# A minibinder against an Arthrobacter DUF7793 protein

The starting design is a helical minibinder of 63 residues that lays its first two helices against a DUF7793 domain-containing protein from Arthrobacter. All structures and binding changes here are computational predictions, unconfirmed by measurement.

Target sequence: MQRLVAADGRATLTLLAPNLQRLEWVARVSINPGDAQSVLAASRVLSKGEPYAILVIMTSIVDLPPDARAVFNAEPLVVAAALLGRGPMDEVLAAGACRAVHPTRFFLSESSAREWLELSLAARSP

Starting binder sequence: SMTLKEKHIQIMKNQLENALEIAKDKAQLEEFIEAVGKYSHEVFGLTPEEVEQIKKEFREANQ

A model of the two together, with the target as the first chain:
Amino acid sequence: MQRLVAADGRATLTLLAPNLQRLEWVARVSINPGDAQSVLAASRVLSKGEPYAILVIMTSIVDLPPDARAVFNAEPLVVAAALLGRGPMDEVLAAGACRAVHPTRFFLSESSAREWLELSLAARSP
Amino acid sequence: SMTLKEKHIQIMKNQLENALEIAKDKAQLEEFIEAVGKYSHEVFGLTPEEVEQIKKEFREANQ
Repeated sequence: MQRLVAADGRATLTLLAPNLQRLEWVARVSINPGDAQSVLAASRVLSKGEPYAILVIMTSIVDLPPDARAVFNAEPLVVAAALLGRGPMDEVLAAGACRAVHPTRFFLSESSAREWLELSLAARSP
Repeated sequence: SMTLKEKHIQIMKNQLENALEIAKDKAQLEEFIEAVGKYSHEVFGLTPEEVEQIKKEFREANQ
């Protein structure tokens, strides 16, 4: 499986399929705008500049301030983003994702998140 | 130039505002407020007194 590290080693992107990525963070990360920019640059490399769906693991994130969130929300190559958490706190942390230029949803189940991402990719027309 | 404690307090306040933005009704808002408070105590180490005061001020500001 192809992987890239970003955000000074604090984030890992994994290519799960040609148009599907997984984003994981080290424990207890506070994400700044530069970290978000680094992640998006790595995602673009993995996707070879093509549109992609992404599964974001939220459970290691302790802070996602508005300026960093705005960087993620503006990415035009994302077809859909699934934010996977374990409870209400992660759902609160994922707030503001509704302002993204792409469909973004919060999930408590990885299987449900992946199903939604696959449907979102399939609905995208050439 | 904020201290670590000041940063943690600001994070808790931002999370409470996020909770207000996404909650579908008052019951869910209370669930989120309690989750934010518990997280702030357990993870950031804010005292129960600090957490309760911040929650009280938030509720009063958003009646």

Binder residues Q15, A19, F32 and V36 gather around a helical, largely nonpolar target patch that includes P88, M89 and V92. To one side, binder I11, Y39 and F44 meet the target loop bearing V62 and D63, and V43 reaches the target's R28. To the other, binder E21 forms a salt bridge with the target's R99.

## The rim of the interface

Trial 1 makes two edits in helix 1: N to D at position 18 and E to R at position 21. N18 rests on target V92 and A95, and E21 pairs with target R99. Relative to the start, the edits make the predicted interaction stronger, and both are carried forward. D18 keeps only A95, while R21 puts a positive charge beside R99. These contacts do not explain the gain, and neither edit is tested alone.

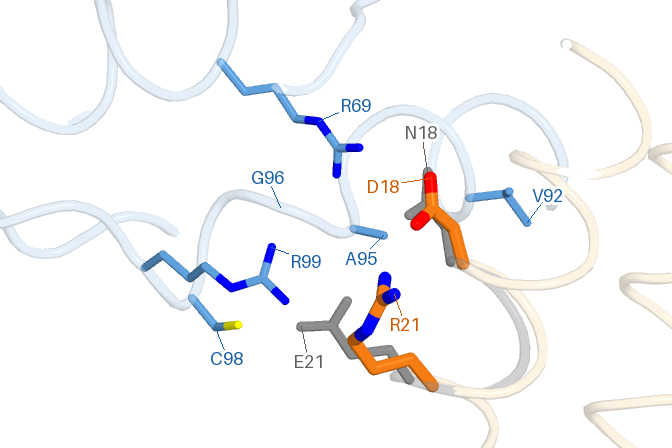
N to D at position 18 and E to R at position 21 near target R69, V92, A95 and R99, with old side chains gray, new ones orange and target residues blue. In every panel, a dashed line is a polar contact in that particular model; only those that persist from model to model count as bonds in the text.

Trial 2 combines R to E at position 21 with two edits in helix 2, K to E at position 26 and V to E at position 43. R21 sits near target R99, K26 has no lasting target contact, and V43 now lies against target V62. The binder ends up binding better in the prediction, and all three edits stay. E21 restores the salt bridge to R99, E43 forms one with target R28, and E26 remains off the interface. Matching acids to arginines plausibly helps, though the shares cannot be separated.

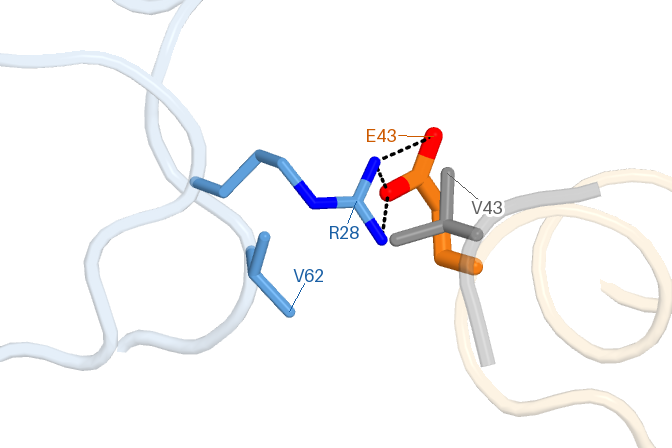
V to E at position 43, with target R28 and V62.

Trial 3 changes E to W at position 31, where the helix 2 glutamate leans on target P88. The predicted effect is unfavorable, and E31 stays. W31 still meets only P88, and binder I22 gains contact with target V92. The large ring finds no new partner, but the contacts give no clear cause for the decline.

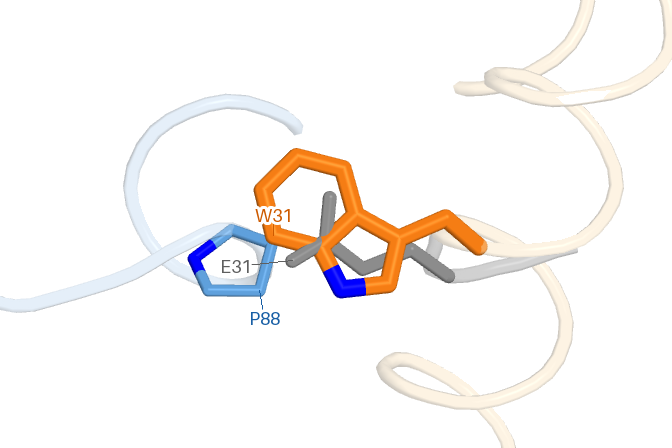
E to W at position 31, with target P88.

## The V62 loop and its neighboring helix

Trial 4 changes Y to H at position 39 in helix 2. Y39 hydrogen-bonds to the backbone of target I61 and V62 and presses against V62 and M89. In the presence of this edit, predicted binding is greatly enhanced, and the variant becomes the best design so far. H39 gives up the bond to I61 but keeps the rest, and binder E43 now also touches V62. The smaller polar ring may let the helix settle more comfortably against the loop.

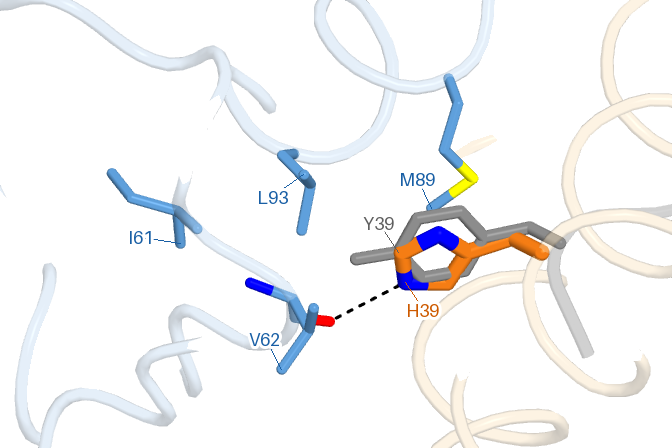
Y to H at position 39, with target I61, V62, M89 and L93.

Trial 5 changes F to Y at position 44, whose ring sits on target V62. Under this edit, predicted affinity moves downward, so F44 is retained. Y44 adds a hydrogen bond to the V62 backbone, but other contacts of the best design so far disappear: binder I11 with target D63, binder Q15's bond to that same backbone, and a salt bridge that binder D18 has by now formed with target R69. The hydroxyl may compete with Q15 and dislodge helix 1.

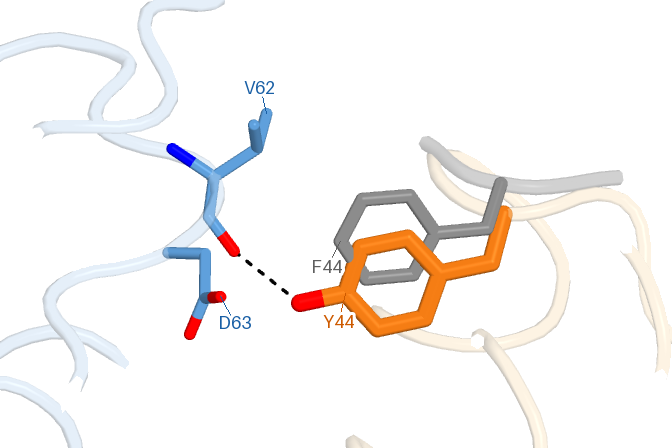
F to Y at position 44, with target V62 and D63.

Trial 6 brings together Q to I at position 15, F to H at position 32 and H to M at position 39. Q15 and H39 each bond to the target's V62 backbone and touch M89, while F32 covers target P88, E91 and V92. Carrying these edits, the modelled complex appears far less stable, and they are dropped. No reliable placement of the binder emerges. Neither isoleucine nor methionine can stand in as a polar partner for the loop, and histidine makes position 32 more polar, so any of the edits could contribute.

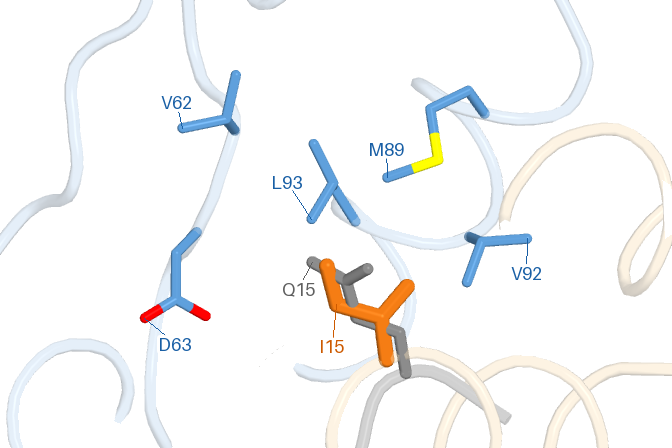
Q to I at position 15, with target V62, D63, M89, V92 and L93.

Trial 7 shortens two helix 1 residues, I to V at positions 11 and 22. I11 touches target D63, and I22 spans target E91 and A95. Relative to the best design so far, the predicted interaction is neither stronger nor weaker, and the isoleucines stay. V11 still meets D63, V22 keeps only A95, and binder Q15 gains a hydrogen bond to D63. These edge positions seem to tolerate a little less bulk.

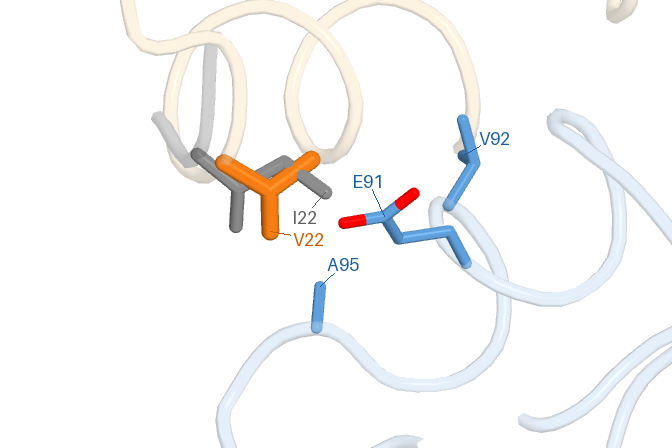
I to V at position 22, with target E91, V92 and A95.

Trial 8 introduces Q to K at position 15, A to N at position 35 and E to K at position 43. Q15 engages the target's V62 backbone and M89, and A35 tucks against target P88 and M89. E43 touches V62 and holds target R28 by a salt bridge and a backbone hydrogen bond. The binder is predicted to bind far worse, and the edits are discarded. Its position on the target becomes uncertain. Charge repulsion near R28, crowding at position 35 and loss of the glutamine's bond are all possible causes.

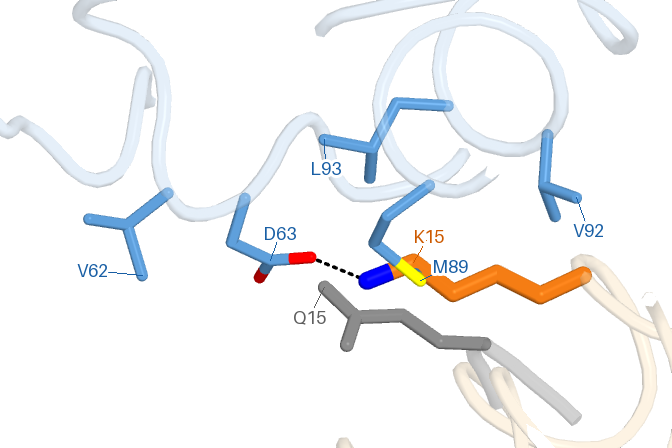
Q to K at position 15, with target V62, D63, M89, V92 and L93.

Trial 9 pairs F to I at position 32, which covers target P88, E91 and V92, with E to W at position 43, the partner of target R28 and V62. The pair is predicted to be strongly unfavorable and is not kept. I32 only grazes P88 and V92, and W43 lies on R28 and V62 without a salt bridge. Binder Q15 and I22 gain contact with V92, but A19 loses it, and A35 leaves P88 and M89. The helices appear to shift, through either edit or both.

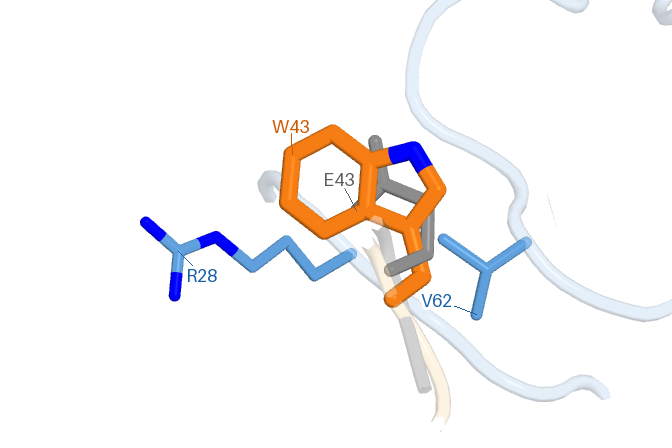
E to W at position 43, with target R28 and V62.

Trial 10 alters helix 2 with A to N at position 35, H to N at position 39 and E to P at position 43. The old residues meet target P88 and M89, V62 and M89, and R28 and V62, respectively. With these edits present, predicted binding is greatly diminished, and none is adopted. The model finds no dependable binding arrangement. Proline may distort the helix, and the asparagines may suit the nonpolar M89 poorly.

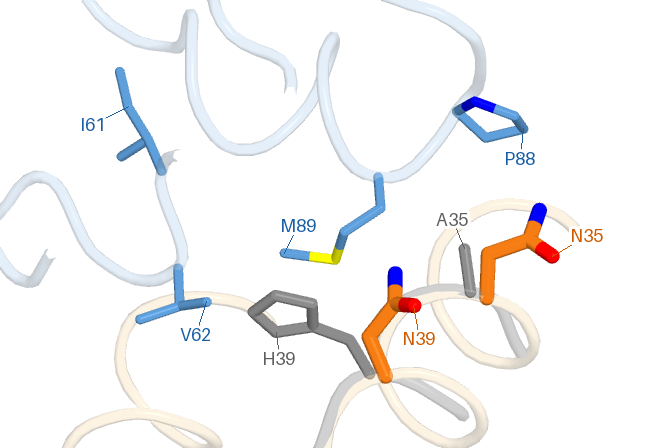
H to N at position 39 and A to N at position 35, overlaid on the earlier design's pose, with target I61, V62, P88 and M89.

Trial 11 makes I to N at position 11 and Q to I at position 15. I11 rests on target D63, and Q15 bonds to the target's V62 backbone while touching M89. Under these edits, computed affinity falls steeply, and both are set aside. N11 hydrogen-bonds to D63, but I15 merely brushes M89 and V92. Losing the polar link from position 15 is a likely cause, though N11 may share the blame.

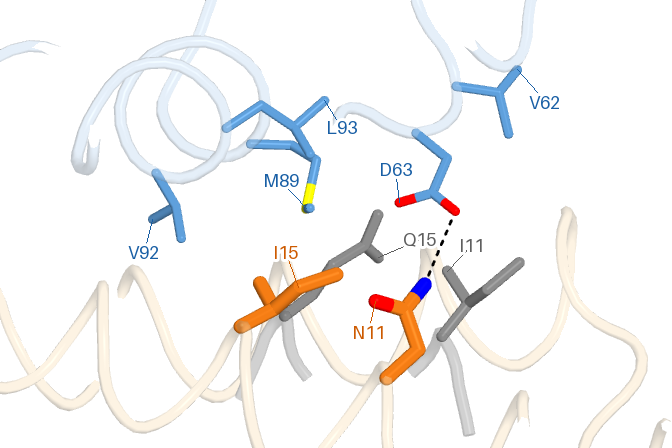
Q to I at position 15 and I to N at position 11, with target V62, D63, M89, V92 and L93.

## Along helices 1 and 2

Trial 12 combines H to Y at position 8, which has no persistent target contact, and I to V at position 11, which touches target D63. Carrying both, the modelled complex appears about as stable as the best design so far, which remains unchanged. Y8 stays clear of the target and V11 keeps D63, consistent with a largely undisturbed interface.

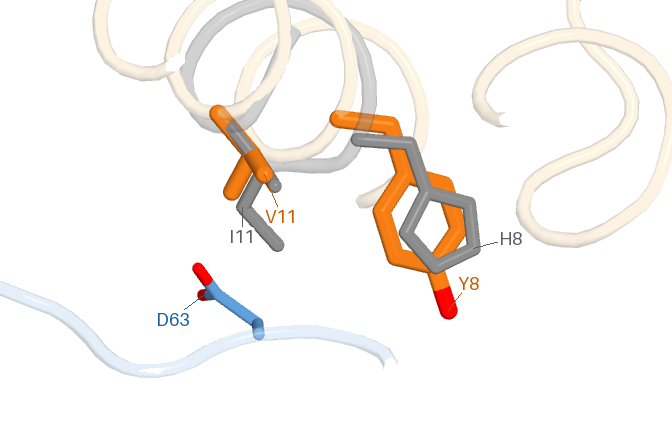
I to V at position 11 and H to Y at position 8, with target D63.

Trial 13 makes F to Y at position 32, E to S at position 43 and N to Q at position 62. F32 covers target P88, E91 and V92, E43 engages target R28 and V62, and binder N62 in helix 3 lies off the interface. The edits leave the predicted interaction about as strong as before and are not carried forward. Y32 preserves the ring's contacts and hydrogen-bonds to E91, while binder I22 gains V92. S43 loses the salt bridge but keeps the backbone bond and V62 contact, and Q62 gains no steady partner. Either the salt bridge is dispensable or the other changes offset its loss.

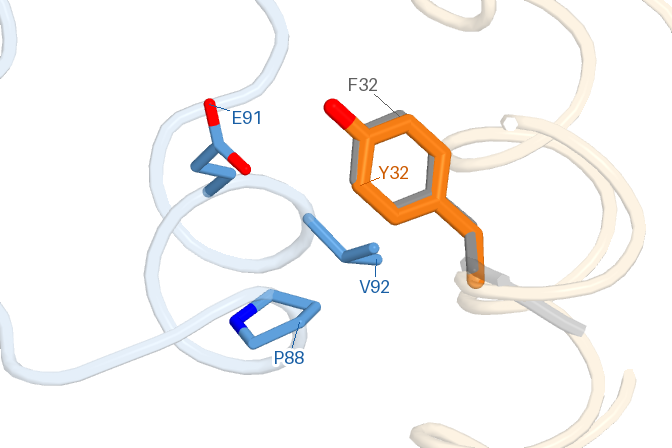
F to Y at position 32, with target P88, E91 and V92.

Trial 14 makes E to K at position 21, I to V at position 22 and E to G at position 43. E21 pairs with target R99, I22 spans target E91 and A95, and E43 holds target R28 and V62. The binder ends up binding worse in the prediction, so the edits are dropped. K21 sets like charges together, V22 loses E91, and G43 retains only the backbone bond to R28. Since V22 was tolerated in trial 7, the loss of both salt bridges, along with the V62 contact, is the likelier explanation.

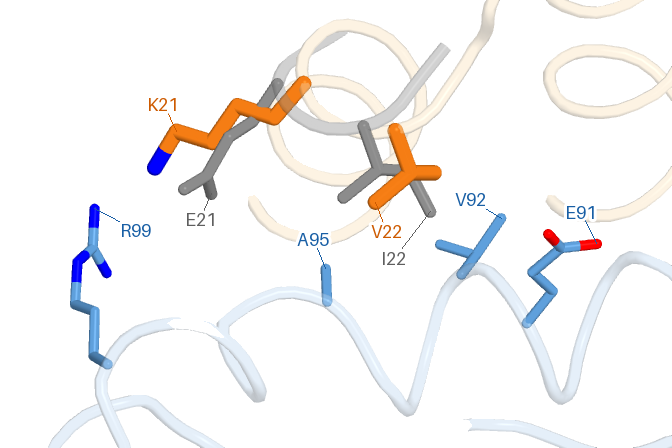
I to V at position 22 and E to K at position 21, with target E91, V92, A95 and R99.

Trial 15 changes Q to H at position 15, which bonds to the target's V62 backbone and touches M89. The edit has essentially no predicted effect, and Q15 stays. H15 hydrogen-bonds to target D63 instead and lies against M89 and L93. A neutral polar side chain can apparently reach this loop in more than one way.

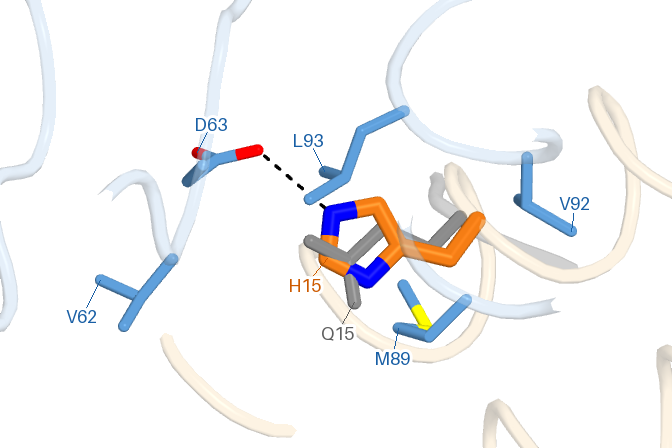
Q to H at position 15, with target V62, D63, M89, V92 and L93.

Trial 16 makes E to K at position 21, H to L at position 39 and E to R at position 43. The glutamates pair with target R99 and R28, and H39 engages target V62 and M89. In the presence of these edits, predicted binding is sharply diminished, and they are not kept. K21 and R43 each face an arginine, although R43 still lies against R28 and V62, and L39 keeps only M89. Repulsion and the lost backbone bond from position 39 probably act together.

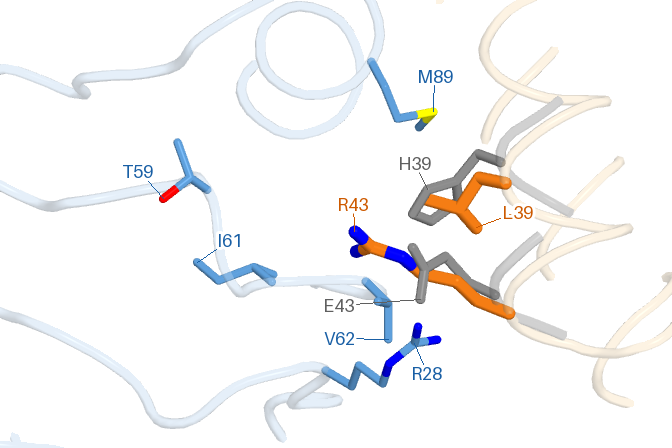
E to R at position 43 and H to L at position 39, with target R28, I61, V62 and M89.

## What this target wants

The overall best is the design from trial 4, with a confidently modelled interface and far better predicted binding than the start. It carries N to D at position 18, K to E at position 26, Y to H at position 39 and V to E at position 43.

Final binder sequence: SMTLKEKHIQIMKNQLEDALEIAKDEAQLEEFIEAVGKHSHEEFGLTPEEVEQIKKEFREANQ

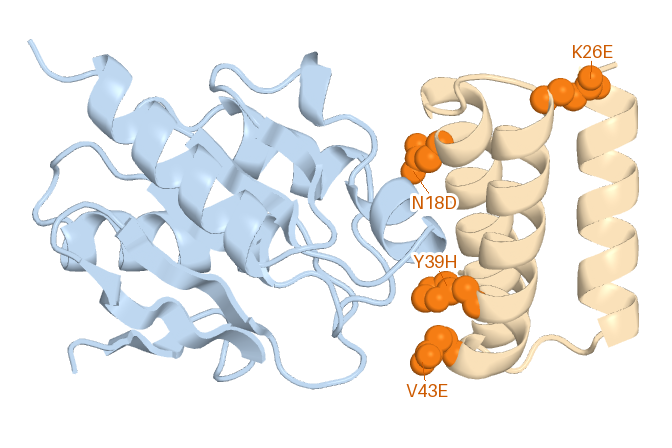
The whole final complex, with the target pale blue, the binder pale orange and side chains that differ from the start as orange spheres.

The predictions favor a binder that covers the target's P88, M89 and V92 patch while hydrogen-bonding to the V62 loop. Histidine at position 39 is the clearest single gain, and glutamine or histidine suits position 15. Over the patch, the favored arrangement is phenylalanine or possibly tyrosine at position 32, supported by the nonpolar A19, A35 and V36. At the rim, acids at positions 18, 21 and 43 complement target R69, R99 and R28, though none is shown to be essential. Positions 11 and 22 accept either isoleucine or valine.

The predictions disfavor tryptophan at position 31 and tyrosine at position 44. On evidence from combined edits only, they also argue against aliphatic side chains at positions 15, 32 and 39, asparagine at position 35, and positive charge or proline at position 43.